The binder covers a surface of loops and neighboring helices, where glutamates lie beside exposed backbone and small hydrophobic patches. The target is a PIN domain nuclease from Pseudomonadota, part of a toxin-antitoxin system.

Target sequence: MSEVLLDTCAVIWTGGGSEISDAARDRLNEARLGGERTHVSPFTAWELGILVSRGRLRLTRAPADWFEDYVARGEMSLAPLSARILAESSQLPGEPPGDPADRVIIATARSENLTIVTRDRLILRYAAEGHVRAMAC

Starting antibody Fv: VH: QVQLVQSGAEVKKPGASVKVSCKAFGYTFTNYGIHWVRQAPGQGLEWVGWINPKSGRTRYAQKFQGRVTMTRDTSISTAYMELSRLRSDDTAVYYCARQNPSRSAVLASWGQGTMVTVSS VL: DIQMTQSPSSVSASVGDRVTIACQASQYVVIFLNWYQQRPGKAPQLLIYKASNLESGVPSRFSGSGSGTDFTLTINSLQPEDFATYYCQQYLYPELTFGGGTKLEIK

Computed backbone of the complex, before any changes:
Amino acid sequence: MSEVLLDTCAVIWTGGGSEISDAARDRLNEARLGGERTHVSPFTAWELGILVSRGRLRLTRAPADWFEDYVARGEMSLAPLSARILAESSQLPGEPPGDPADRVIIATARSENLTIVTRDRLILRYAAEGHVRAMAC
Amino acid sequence: QVQLVQSGAEVKKPGASVKVSCKAFGYTFTNYGIHWVRQAPGQGLEWVGWINPKSGRTRYAQKFQGRVTMTRDTSISTAYMELSRLRSDDTAVYYCARQNPSRSAVLASWGQGTMVTVSS
Amino acid sequence: DIQMTQSPSSVSASVGDRVTIACQASQYVVIFLNWYQQRPGKAPQLLIYKASNLESGVPSRFSGSGSGTDFTLTINSLQPEDFATYYCQQYLYPELTFGGGTKLEIK
Repeated sequence: MSEVLLDTCAVIWTGGGSEISDAARDRLNEARLGGERTHVSPFTAWELGILVSRGRLRLTRAPADWFEDYVARGEMSLAPLSARILAESSQLPGEPPGDPADRVIIATARSENLTIVTRDRLILRYAAEGHVRAMAC
Repeated sequence: QVQLVQSGAEVKKPGASVKVSCKAFGYTFTNYGIHWVRQAPGQGLEWVGWINPKSGRTRYAQKFQGRVTMTRDTSISTAYMELSRLRSDDTAVYYCARQNPSRSAVLASWGQGTMVTVSS
Repeated sequence: DIQMTQSPSSVSASVGDRVTIACQASQYVVIFLNWYQQRPGKAPQLLIYKASNLESGVPSRFSGSGSGTDFTLTINSLQPEDFATYYCQQYLYPELTFGGGTKLEIK
């Protein structure tokens, strides 16, 4: 299994202390013990901000500060977010999710050879087509 | 006491390959990532890549992708770096370094370095 | 991709002086920056991690500060053993990058 990338939902759940699956917890713990960093996307910071501005999420700090604190405390690694990754998110093979944020996370995982940790049923279904790796949390 | 002991100096011709070893002592080898960093004579430090000794997962600097392979043998607590299609500008001291899990990508323990000279 | 620029490339100073070395990242790295000391003929040694934290055993005359893109290593009351080259290194991104180094020469 390749290194892992958390989607925005996984960041919110783990940042809020919510229960995740035993498999996801074990995989994340294995990474930390081996000195392997878990990846997050800068795009997640944007999604957090949009959710807050629309009243769909409440954070204890401004979204940028919250995200930076999450990354620092979890000793996360920041996956690249390039123009190439963004452009490729609109050109995904097969039957990808329609949501732009899901597409960006998928394109990031494909480019950086990462396994997405997610609860998003559409991402998990797309992974079953074999175009990206994902695991449920 | 943590110690990383590297293999001896190598002299190679352009086009050859070199494999440097890094043997770990004083800790549980599989619990800590191993990084490789090189330094050309009179130059700065350059990250080559990293290996997770437990899983064997690796990540390489883009510059070395396709020319470097990092492996390990957990039975003898040893990490390896192999660099192929050597050029004269690959002449450098190659270091292995162990990271701390609680402070990932913080390189607190370093090997003594292995000089690799590439000349015709 | 991310570049780390150190300045000055070299500096000469006397024992007892205060020396300041700068490191600038081409992209925002939060506080994910380390400082290393390398004495001639030796492997690098960690001095500072996470921008401002002293590694165990490092003298208190060393300090680090900064965040984002601009970072500083300060040596108060320079000692003869501080003759070395100093490197910054970012680790926010998966590919680690080092600064070009600052050589400190004792007059």

Binder residues carry a VH or VL label and are numbered sequentially along each chain; unlabelled residues belong to the target. All structures and binding effects here are computed, not measured. Each variant is compared with the parent sequence, the best design so far.

## Variant 1

Does VL F32L raise binding?

Prediction: It does. The phenylalanine in CDR-L1 rests against V71 and A72, whereas leucine lies against E75. VH R103 gains a salt bridge to E75, although VH R57 loses one to E30. The smaller side chain may let the loops settle around E75. The substitution is kept.

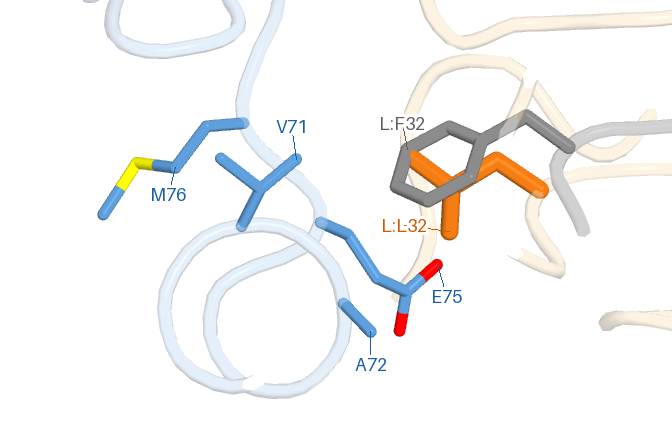
VL F32L, with the old side chain gray, the new one orange, and target V71, A72 and E75 blue. Each close-up shows one of several predicted models, with close polar atoms joined by dashes; a bond that most other predictions lack is treated as absent in the text.

## Variant 2

Tighter or looser binding after VL E55Q+L92A?

Prediction: Tighter. In CDR-L3, alanine gives up leucine's packing against L78 but retains the backbone hydrogen bond to it, suggesting that bulk is unnecessary here. VL position 55, in CDR-L2, makes no steady contact either way. The contacts do not explain the gain, and both substitutions carry forward.

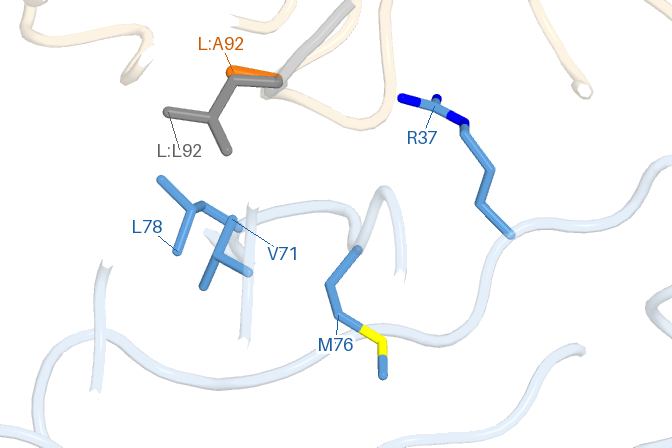
VL L92A beside target R37, V71, M76 and L78.

## Variant 3

How does VH R57N stack up against the parent sequence?

Prediction: Roughly level. This CDR-H2 arginine forms a salt bridge with E36 but sits near the positive R27. Asparagine hydrogen-bonds to E36 and the M1 backbone, so lost attraction and relieved repulsion may cancel. The parent stays.

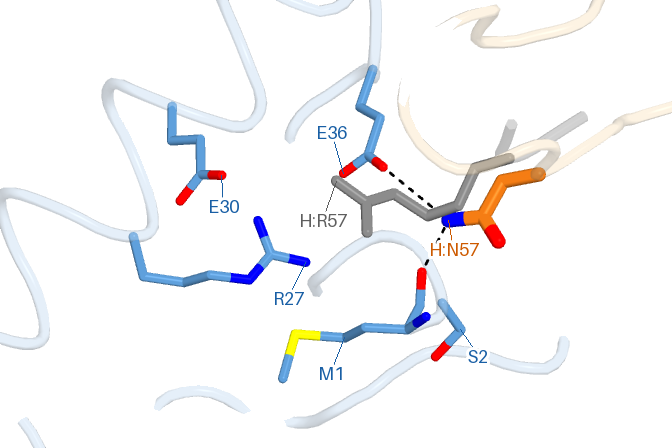
VH R57N with target M1, R27 and E36.

## Variant 4

Is binding preserved with VH S102Y?

Prediction: Yes, essentially unchanged. The CDR-H3 serine has no steady partner, while tyrosine reaches L33. An added hydrophobic contact evidently need not bring a benefit, and tyrosine is not adopted.

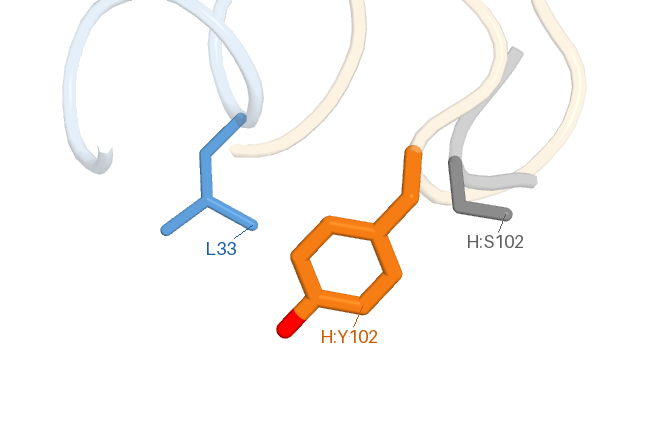
VH S102Y next to target L33.

## Variant 5

What's the binding verdict on VL Y93K?

Prediction: Unfavorable, with much weaker binding. Lysine keeps this CDR-L3 position's backbone hydrogen bond to R37 but loses tyrosine's packing against L78. Neighboring VL P94 also loses its bond to R37. A flexible, charged chain probably replaces the ring poorly beside a leucine, and tyrosine stays.

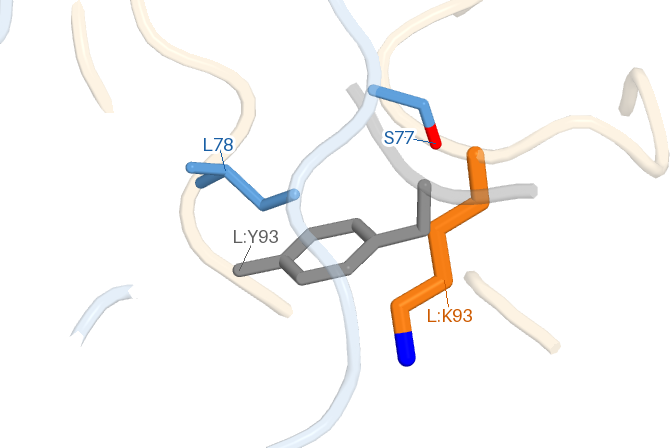
VL Y93K with target S77 and L78.

## Variant 6

Where does VL Y93I land relative to the parent sequence?

Prediction: Below it. Isoleucine only grazes R37, S77 and L78, and the backbone bonds from VL positions 93 and 94 to R37 disappear. Hydrophobic character may soften the loss compared with lysine, yet seems insufficient without the ring's shape. The variant is dropped.

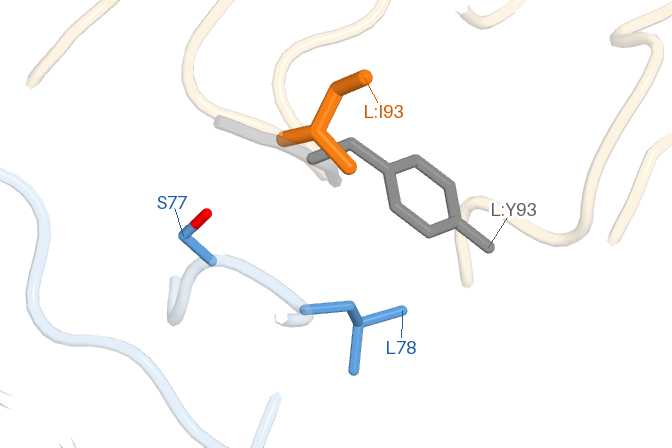
VL Y93I beside target S77 and L78.

## Variant 7

Does VH R57N+S102G raise binding?

Prediction: It doesn't; binding is flat. Asparagine again trades the E36 salt bridge for hydrogen bonds, while glycine brushes R32 and G35. VH R103 loses its E75 salt bridge and lies against the like-charged R32, at surprisingly little apparent cost. Neither substitution is kept.

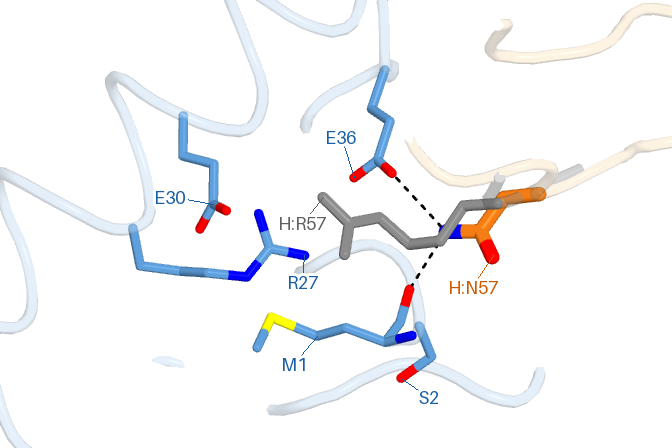
VH R57N among target M1, R27, E30 and E36.

## Variant 8

Tighter or looser binding after VH R103P + VL I31T?

Prediction: Neither, really. Proline in CDR-H3 gives up arginine's salt bridge and packing with E75, and threonine in CDR-L1 loses most of isoleucine's contact with A72. A new bond from the VH S104 backbone to E75 may compensate. The parent is unchanged.

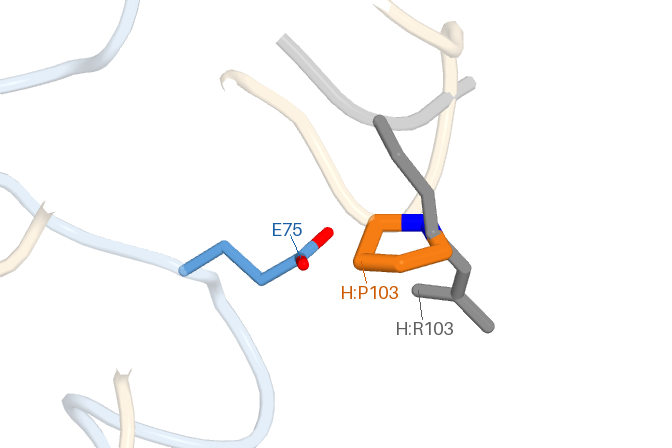
VH R103P beside target E75.

## Variant 9

How does VH P53R+R59H stack up against the parent sequence?

Prediction: Far behind it. Both sit in CDR-H2, where VH position 53 only skims G34 before and after. Histidine replaces the salt bridge to E3 with a hydrogen bond and packing. Losing that charge pair, losing proline's restraint on the loop, or both could be responsible. The pair is discarded.

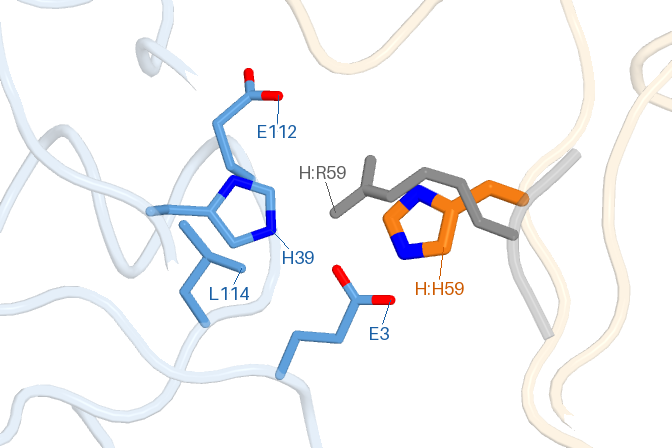
VH R59H with target E3, H39 and E112.

## Variant 10

Is binding preserved with VL V30L+L32K?

Prediction: No, it's reduced. VL L30 keeps valine's contact with E68 and adds V71. Lysine leaves the leucine's place against E75 to pack on V71 and bond to its backbone, while VL K50 and VL Y91 each lose an interaction with E75. That disturbance may outweigh the new contacts. Neither substitution advances.

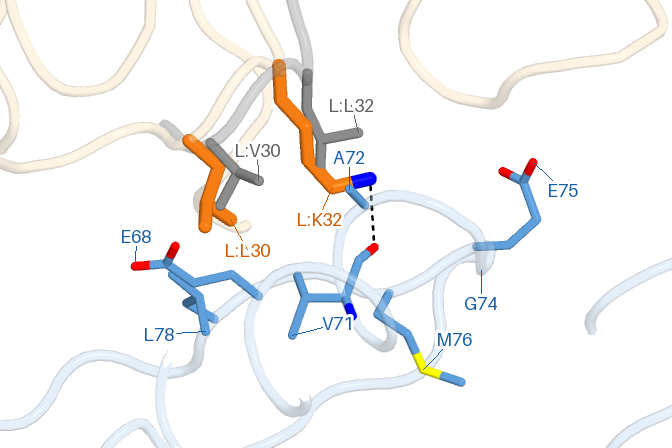
VL V30L+L32K with target E68, V71 and E75.

## Variant 11

What's the binding verdict on VH Y32H?

Prediction: Indifferent, with no real change. Either ring at this CDR-H1 position makes only glancing contact with L33 and G34, so there is probably little to gain or lose. Tyrosine remains.

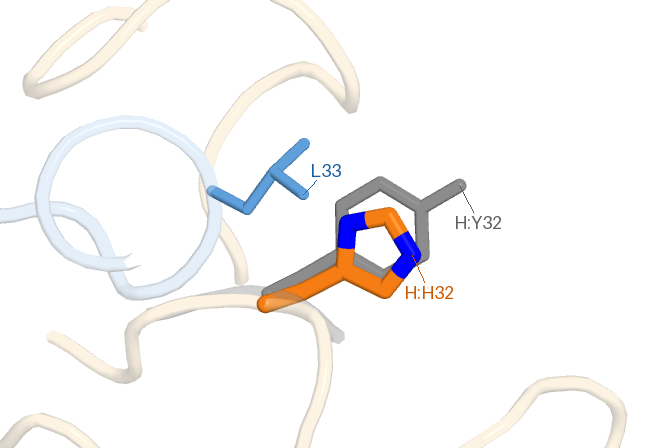
VH Y32H next to target L33.

## Variant 12

Where does VL Y93Q land relative to the parent sequence?

Prediction: Far below it. Glutamine loses both the L78 packing and the backbone bond to R37, and new polar contacts from VH do not rescue it. Together with lysine and isoleucine, this points to a need for the aromatic ring, which is retained.

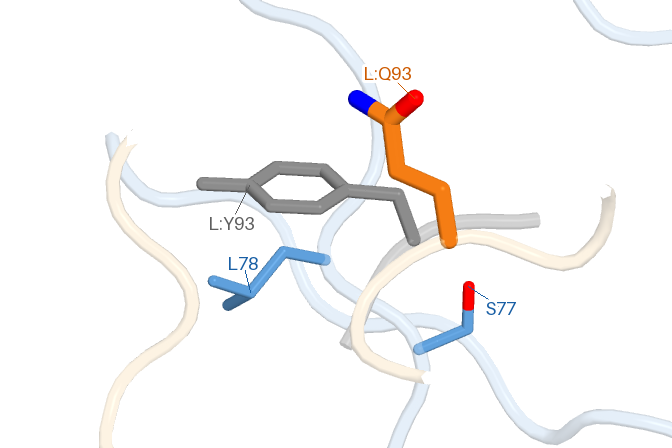
VL Y93Q near target S77 and L78.

## Variant 13

Does VH R59E + VL A92S raise binding?

Prediction: It doesn't; it lowers it sharply. Glutamate puts a negative charge beside E3, where arginine forms a salt bridge, and VH R57 loses its bridge to E36. Serine preserves alanine's backbone bond to L78. Charge reversal is the likelier cause, though it is not tested alone. Both are set aside.

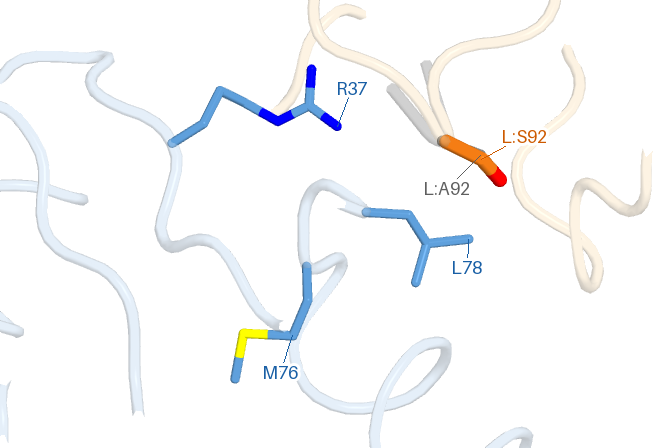
VL A92S with target R37, M76 and L78.

## Variant 14

Tighter or looser binding after VH S55D + VL Y91N?

Prediction: Much looser. Asparagine in CDR-L3 keeps the backbone bond to R37 but loses tyrosine's hydrogen bond and packing with E75. In CDR-H2, serine lightly touches E30 and E36, whereas aspartate has no steady contact. Shorter reach toward E75 and repulsion between acids could both contribute. The parent stands.

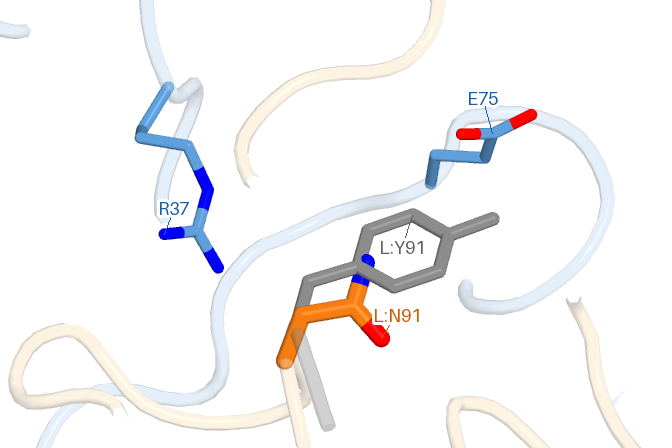
VL Y91N beside target R37 and E75.

## Variant 15

How does VL V30I+I31T stack up against the parent sequence?

Prediction: Ahead of it. VL I30 holds valine's contact with E68 and extends to V71. Threonine largely withdraws from A72, against which VL K50 now packs, and VH R59 gains a hydrogen bond to H39. CDR-L1 may fit the helix better, but neither substitution is isolated. Both are kept.

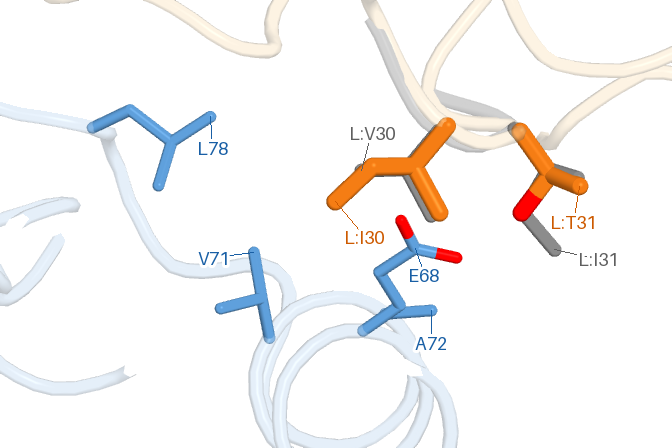
VL V30I+I31T with target E68, V71 and A72.

## Variant 16

Is binding preserved with VH R57N in this new parent sequence?

Prediction: Yes, essentially preserved. Arginine here bridges both E30 and E36 while still lying near R27. Asparagine bonds to E36 and the M1 backbone, again apparently an even trade. Arginine stays.

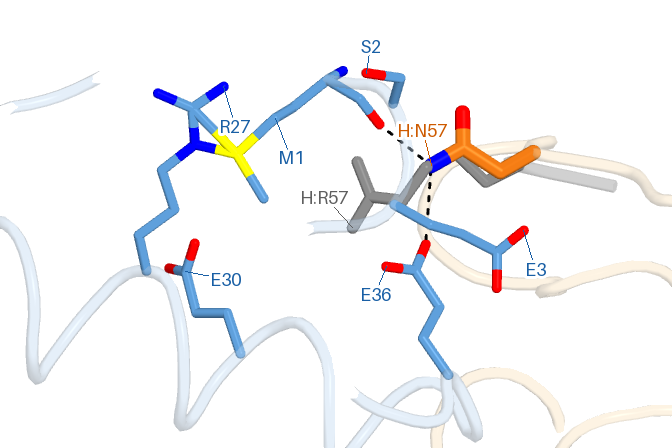
VH R57N near target M1, R27, E30 and E36.

## What this target wants

The best design is variant 15, which carries VL V30I+I31T+F32L+E55Q+L92A. It has a confidently modelled interface and is predicted to bind far better than the start.

Final sequence: VH: QVQLVQSGAEVKKPGASVKVSCKAFGYTFTNYGIHWVRQAPGQGLEWVGWINPKSGRTRYAQKFQGRVTMTRDTSISTAYMELSRLRSDDTAVYYCARQNPSRSAVLASWGQGTMVTVSS VL: DIQMTQSPSSVSASVGDRVTIACQASQYVITLLNWYQQRPGKAPQLLIYKASNLQSGVPSRFSGSGSGTDFTLTINSLQPEDFATYYCQQYAYPELTFGGGTKLEIK

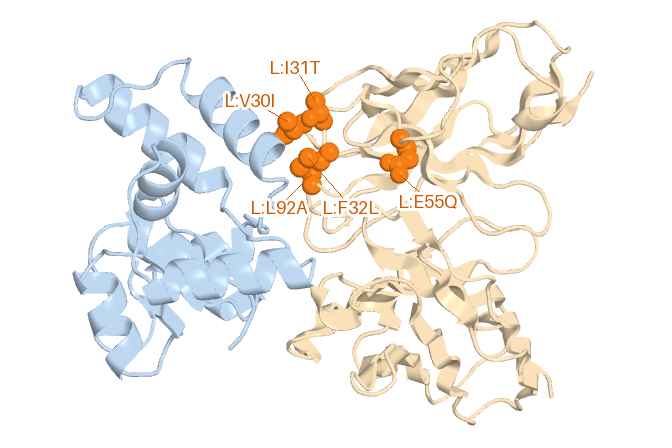
The final complex, with the target pale blue, the binder pale orange and the changed side chains as orange spheres.

The predictions favor a CDR-L3 that bonds through its backbone to R37 and L78, with VL Y93 lying against L78. Lysine, isoleucine and glutamine all serve worse there. Paired substitutions also suggest keeping VL Y91 to reach E75 and positive VH R59 opposite E3, while a small alanine suffices at VL position 92.

Along the target helix and adjoining E75, the models prefer leucine to phenylalanine at VL position 32, and favor VL I30 paired with VL T31. VH positions 32, 57, 102 and 103 tolerate the replacements tried without improving.

The predictions argue against adding acids to CDR-H2 near the target's glutamates, and against the VH P53R+R59H and VL V30L+L32K combinations. Each of these warnings rests on paired substitutions, so the share of any single residue remains uncertain.